# Fitting a nanobody to the strands of a DUF4352 protein

An exposed β-strand poses a double chemical problem: its backbone offers hydrogen bonds only to a well-aligned partner, while the surrounding side chains mix greasy surface with charge. Here a nanobody faces such a site on a DUF4352 domain-containing protein from Actinomycetota. All structures and binding effects below are computed, not measured in a laboratory.

Target: MAKVQAAILSDVAYIRDGLVYLLAGGINRVTTELPGTLNVALTVMVELEAIEFGQTHQITVKIVHADSATRVGEASGQFHSGDTSKLGPGEPMLLPLVVPLKGINLPMYGPYDIHVSVNGEPQQLLTFRALAPRR

Starting nanobody: EVQLVESGGGQVETGGSLRLSCQASGSNFNSYTMAWFRQRPGKEREFVATISSDGNLLTYGSSVKGRFTISRDNAKSTVYLQMNSLKPEDTAVYYCYADRGTDESWGQGTQVTVSS

Here is the predicted structure of the unmutated complex.
Amino acid sequence: MAKVQAAILSDVAYIRDGLVYLLAGGINRVTTELPGTLNVALTVMVELEAIEFGQTHQITVKIVHADSATRVGEASGQFHSGDTSKLGPGEPMLLPLVVPLKGINLPMYGPYDIHVSVNGEPQQLLTFRALAPRR
Amino acid sequence: EVQLVESGGGQVETGGSLRLSCQASGSNFNSYTMAWFRQRPGKEREFVATISSDGNLLTYGSSVKGRFTISRDNAKSTVYLQMNSLKPEDTAVYYCYADRGTDESWGQGTQVTVSS
Repeated sequence: MAKVQAAILSDVAYIRDGLVYLLAGGINRVTTELPGTLNVALTVMVELEAIEFGQTHQITVKIVHADSATRVGEASGQFHSGDTSKLGPGEPMLLPLVVPLKGINLPMYGPYDIHVSVNGEPQQLLTFRALAPRR
Repeated sequence: EVQLVESGGGQVETGGSLRLSCQASGSNFNSYTMAWFRQRPGKEREFVATISSDGNLLTYGSSVKGRFTISRDNAKSTVYLQMNSLKPEDTAVYYCYADRGTDESWGQGTQVTVSS
């Protein structure tokens, strides 16, 4: 089944020739006044087995303020394997996905969880903290 | 680098449909992730939909999933938003957005008004 191998937050991410290019990877803190805004890219590396090529897959990303359980954002979508012509017989694919998390309102300071699910199955949890600027 | 012009906005009744278009001009449309955002009256701009540069990932905001469909035609340098089952809450200015990491661009917006 489709499995998430890795997930990372960065300032910028994009895909070129089947590879991800990203800047400032490893974000886990956001300094902002309130109400704040999250503007990041979420990169998710999905492994697909050959039998899964040609299927439509679903991805869901939910952003929750951990202490209050308040959902602050959600994106869901579908993805496909793309070009498999260069793979050997039975060779799995590592498919990069970039989910833009732009303009997500952050109403509270503290910890946030990002839940990544593929085909209805939870696969990855990322966290970040929203912090007030120092005075 | 890329300039974006939206079209297809207008007035429609609840339950109706509209198709927005966004024409890109400039270089290298195929390298951009394309997206639609909207700004409802009195609200901040919010995410509606994206389509990756390679077309392999399409994402939607929860309020529009199942009703809106994003697509792109790279030969025409155009991205579309098909909006079905429209509700008064979908009334907004809709903005086309392009991003390839090193640069981003916004269109000027097109008004969609859904009457009850």

Numbering is sequential along each chain, not by an antibody scheme, and mutations are always in the binder. Initially, binder N56, L58 and Y60 pair backbone to backbone with target H80, Q78 and S76. Each variant is built on the incumbent, the best design so far.

## 1. T50I

Q: If T50I is made in CDR2, does binding suffer?

A: Yes, it is predicted to suffer. T50 rests against target P100. Isoleucine replaces its hydroxyl with a larger, nonpolar group, but the variant cannot be placed reliably, so the cause stays open. The starting design remains.

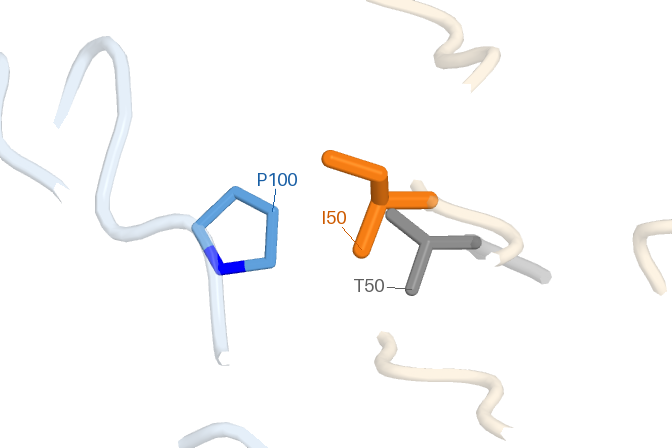
T50I beside target P100, with the old side chain gray, the new one orange and target residues blue. In every panel, a dashed line is a polar contact in that particular model; only those that persist from model to model count as bonds in the text.

## 2. L57M/L58M

Q: What is L57M/L58M, in CDR2, likely to do to binding?

A: Diminish it, by prediction. L57 lies against target F79 and L97, while L58 pairs with the backbone of target Q78. With two flexible methionines, no dependable binding mode emerges. Neither mutation can be blamed alone.

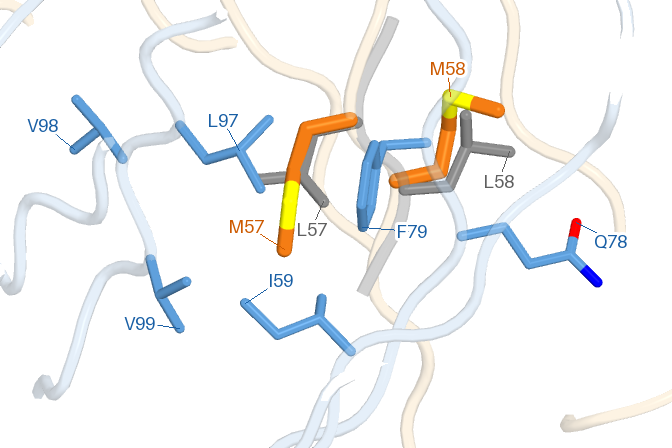
L57M/L58M near target Q78, F79 and L97.

## 3. L58I

Q: Claim: the L58I variant binds better than the incumbent. Agree or disagree?

A: Agree, it is predicted to bind better, and L58I is carried forward. The backbone hydrogen bond to target Q78 is present before and after. Isoleucine's β-branching favors extended backbones, so it may steady the existing pairing.

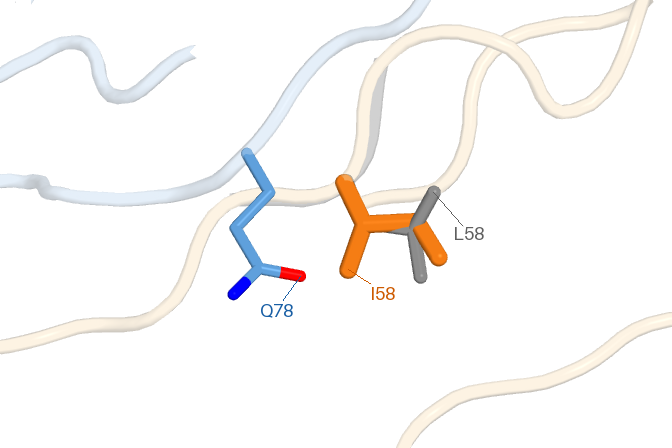
L58I beside target Q78.

## 4. T50I/N56S

Q: If T50I/N56S is made in CDR2, does binding suffer?

A: Yes, the predicted loss is large. In the incumbent, T50 touches target P100 and N56 bonds to the backbone of target H80; the variant has no trustworthy placement. T50I is already unfavorable alone, and the shorter serine may add to the cost.

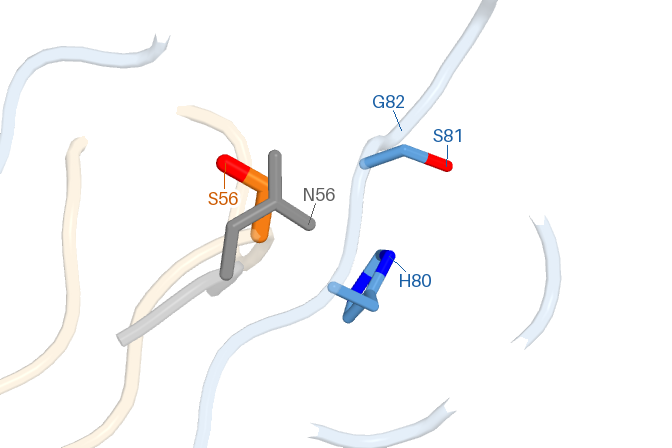
N56S near target H80, S81 and G82.

## 5. L57T/T59V

Q: What is L57T/T59V, in CDR2, likely to do to binding?

A: It is expected to diminish it sharply. L57 meets target F79 and L97, and T59 meets target S76 and G77; afterward the arrangement is uncertain. Threonine may be too short and polar at 57, while valine removes a hydroxyl at 59, but the effects are not separated.

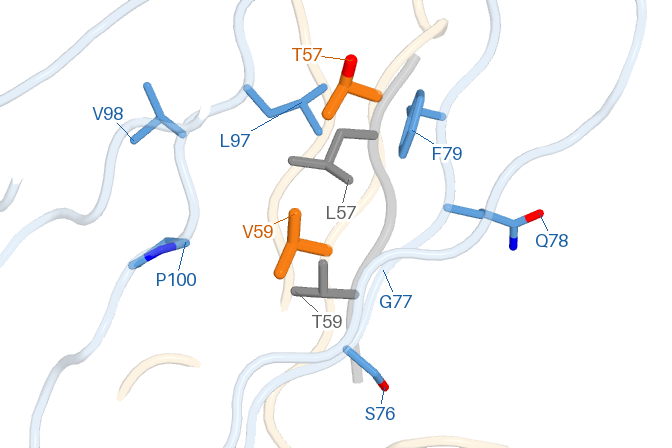
L57T/T59V near target S76, G77, F79 and L97.

## 6. L57M

Q: Claim: L57M alone makes a better binder than the incumbent. Agree or disagree?

A: Disagree; modelled binding is far worse. Leucine's contact with target F79 and L97 gives way to an unsettled complex. Methionine is also hydrophobic, which suggests that leucine's compact, branched shape matters.

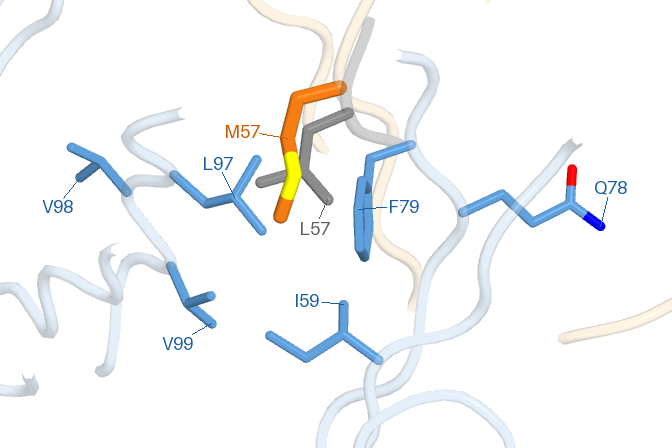
L57M among target I59, F79, L97 and V99.

## 7. T102L

Q: If T102L is made in CDR3, does binding suffer?

A: No, it is predicted to hold steady. T102 lies against target Y14, whereas leucine reaches target L23. One contact seems to substitute for the other, and the incumbent stays.

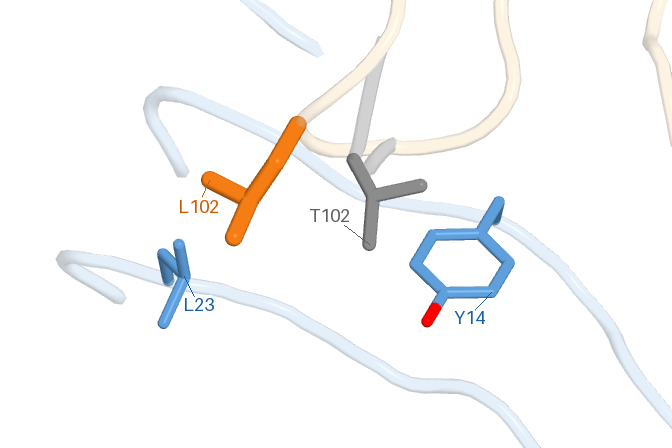
T102L with target Y14 and L23.

## 8. R100N/G101A

Q: What is R100N/G101A, in CDR3, likely to do to binding?

A: Diminish it, according to the prediction. R100 grazes target Y14, and G101 grazes target V12 and Y14; the variant finds no convincing position. Such faint contacts explain little, though lost charge or reduced loop freedom might matter.

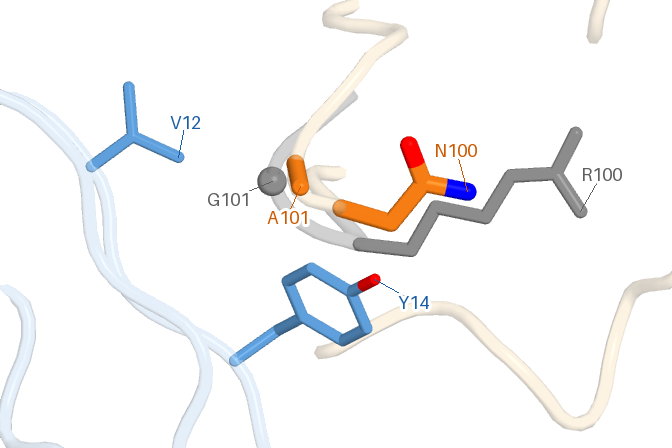
R100N/G101A near target V12 and Y14.

## 9. D54S

Q: Claim: D54S, in CDR2, makes a better binder than the incumbent. Agree or disagree?

A: Agree, predicted binding is far better, and D54S is kept. Neither side chain holds a lasting contact with the target. Elsewhere, binder N56 gains a hydrogen bond to the backbone of target H80, binder T59 meets target A75, and binder E104 forms a salt bridge with target K102. The benefit looks indirect, perhaps through loop shape or the removed negative charge.

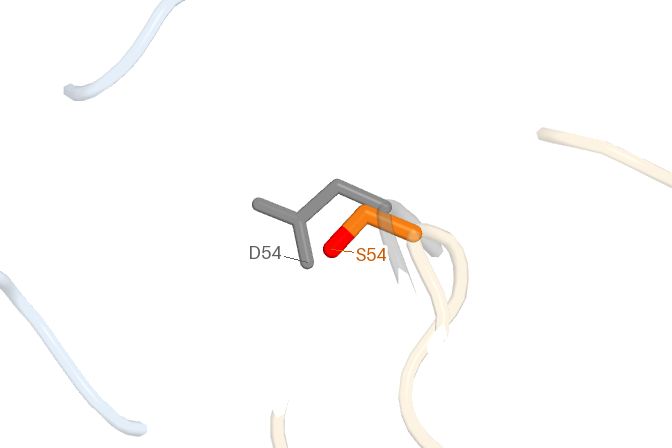
D54S, with no target residue close enough to draw.

## 10. T102L

Q: If T102L is made with S54 now in place, does binding suffer?

A: No, computed binding is about equal. A faint touch on target Y14 becomes contact with target L23. Reaching that residue again brings no evident advantage, so T102 stays.

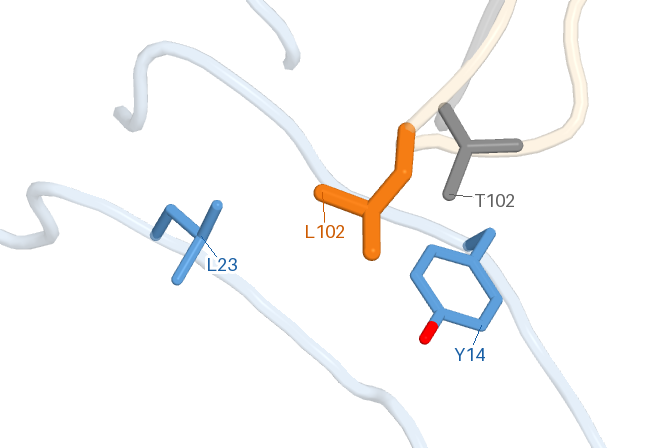
T102L beside target Y14 and L23.

## 11. T59N

Q: What is T59N, in CDR2, likely to do to binding?

A: It is predicted to diminish it greatly. T59 sits against target A75 and S76, and with asparagine no reliable complex appears. Asparagine is more polar and less inclined to form strands, so it may disturb both the packing and the neighboring backbone pairing.

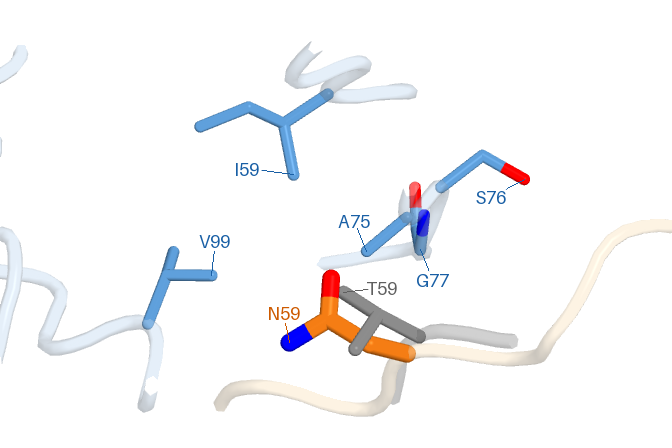
T59N near target A75, S76 and G77.

## 12. S31D/T33D

Q: Claim: S31D/T33D, in CDR1, makes a better binder than the incumbent. Agree or disagree?

A: Agree, modelled binding improves, and both mutations are kept. S31 has no stable contact, whereas D31 lies against target R16 and hydrogen-bonds to it through its own backbone. T33 brushes target P100, while D33 has no consistent partner. An acid beside arginine is a plausible source of the gain, but neither mutation is tested alone.

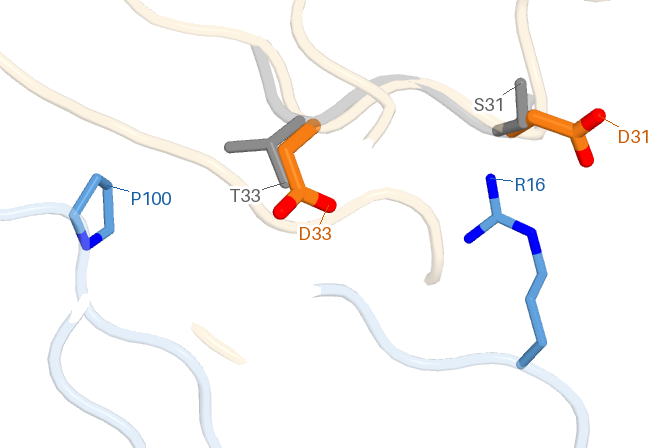
S31D/T33D with target R16 and P100.

## 13. L57F/Y97R

Q: If L57F/Y97R is made across CDR2 and CDR3, does binding suffer?

A: Yes, it is predicted to suffer badly. F57 keeps target F79 and L97 and adds target I59, V98 and V99. However, R97 loses the tyrosine's contact with target K102, and binder D31 lets go of target R16. Framework F47 also shifts from target A75 to P100. The larger ring may displace the binder, or arginine may repel the lysine; the extra contacts do not compensate.

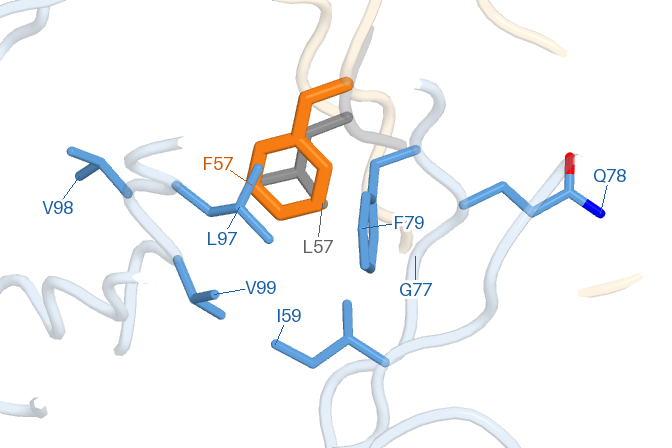
L57F among target I59, F79, L97, V98 and V99.

## 14. G101V

Q: What is G101V, in CDR3, likely to do to binding?

A: Diminish it severely, by prediction. Glycine only skims target V12 and Y14. Valine settles against that tyrosine, but binder D31 loses target R16 and binder T59 loses target A75. Added bulk may buy a local contact at the expense of the wider fit.

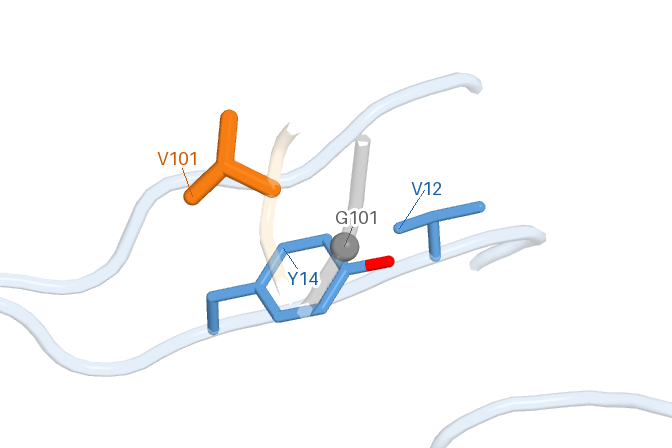
G101V beside target V12 and Y14.

## 15. T50F/I58Q

Q: Claim: T50F/I58Q, in CDR2, makes a better binder than the incumbent. Agree or disagree?

A: Agree, it is computed to bind better and becomes the incumbent. F50 keeps the contact with target P100, now with an aromatic ring, often a good partner for proline. Q58 preserves the backbone pairing with target Q78 and adds a hydrogen bond to it.

Elsewhere, binder D31 gains a salt bridge with target R16 and framework W106 meets target K102, although framework K65 loses a hydrogen bond to target S76. Either mutation, or both, could supply the gain.

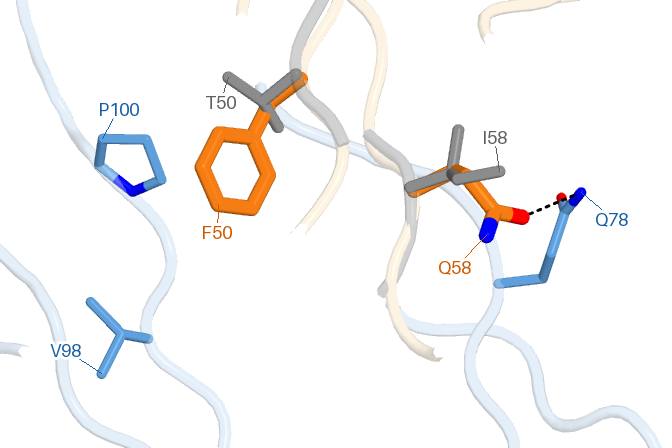
T50F/I58Q with target Q78, V98 and P100.

## 16. F50A/T102V

Q: If F50A/T102V is made across CDR2 and CDR3, does binding suffer?

A: Yes, it is expected to weaken. A50 still touches target P100, and V102 grazes target Y14 as threonine does. Yet binder F47 and T59 both lose target A75, and the salt bridge from binder E104 to target K102 disappears. Removing the ring may loosen the fit, though its effect is not isolated.

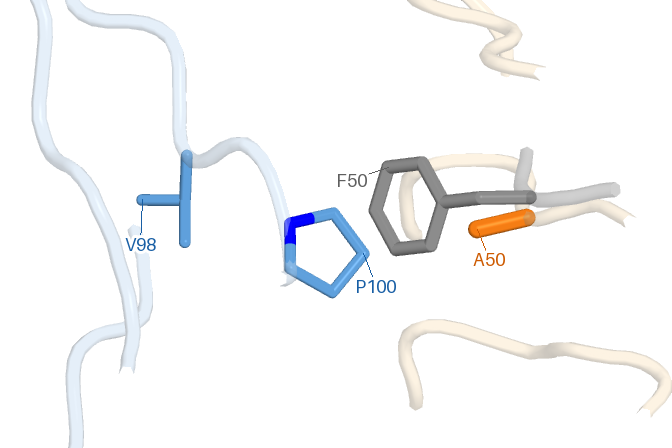
F50A near target V98 and P100.

## 17. Q58L/T59H

Q: What is Q58L/T59H, in CDR2, likely to do to binding?

A: The prediction is a steep decline. Q58 bonds to target Q78 and T59 rests on target A75 and S76, while the variant's placement is uncertain. Leucine cannot make a side-chain hydrogen bond, but it supports backbone pairing in the starting design, so suspicion falls more on the bulky histidine.

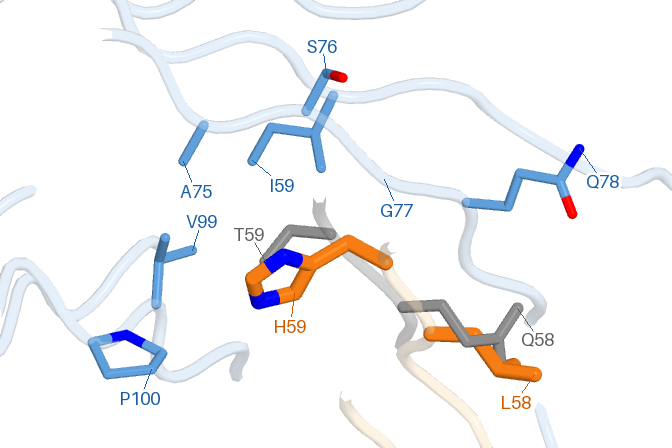
Q58L/T59H near target A75, S76 and Q78.

## 18. F50M/L57D

Q: Claim: F50M/L57D, in CDR2, makes a better binder than the incumbent. Agree or disagree?

A: Disagree; predicted binding is far worse. F50 covers target P100 and L57 meets target F79 and L97, but the variant yields no credible complex. Putting a charge against that greasy patch is probably costly, and losing the ring may contribute.

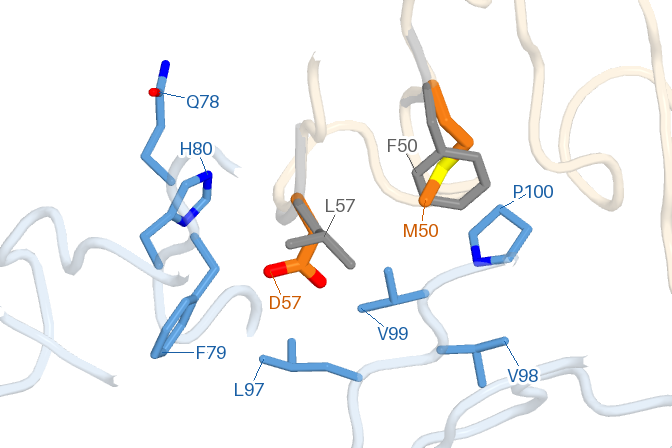
F50M/L57D laid onto the earlier design's pose, near target F79, L97 and P100.

## What this target wants

The best design is variant 15, which carries S31D/T33D/T50F/D54S/L58Q relative to the start and is predicted to bind far better.

Final nanobody: EVQLVESGGGQVETGGSLRLSCQASGSNFNDYDMAWFRQRPGKEREFVAFISSSGNLQTYGSSVKGRFTISRDNAKSTVYLQMNSLKPEDTAVYYCYADRGTDESWGQGTQVTVSS

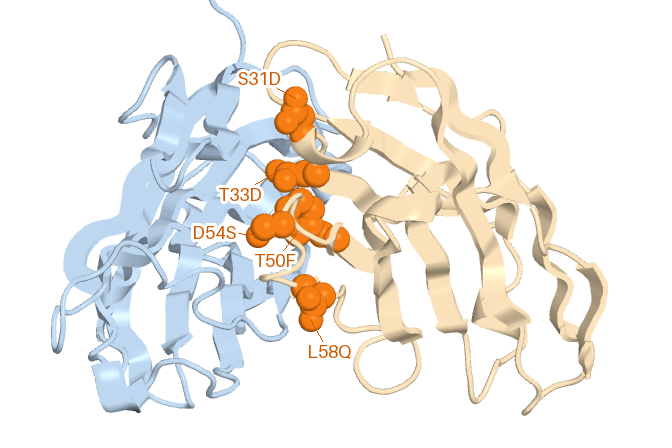
The final complex, with the target pale blue, the binder pale orange and side chains that differ from the start as orange spheres.

The predictions favor a binder strand whose positions 56, 58 and 60 pair with target H80, Q78 and S76. Along it, they favor keeping asparagine at 56, leucine at 57 against target F79 and L97, and threonine at 59 against target A75 and S76. Position 58 is more adaptable: isoleucine improves on leucine, and glutamine does better still when accompanied by phenylalanine at 50, against target P100.

Around that strand, they favor serine over aspartate at 54 and the aspartate pair at 31 and 33, with binder D31 facing target R16. Target K102 is met by binder F37, Y97 and W106 and by the charge of binder E104.

They disfavor isoleucine at 50, valine at 101, and every tested variant that replaces binder L57 or T59, while leucine at 102 offers no clear gain. Above all, they discourage adding local contact at the cost of contacts across the rest of the site.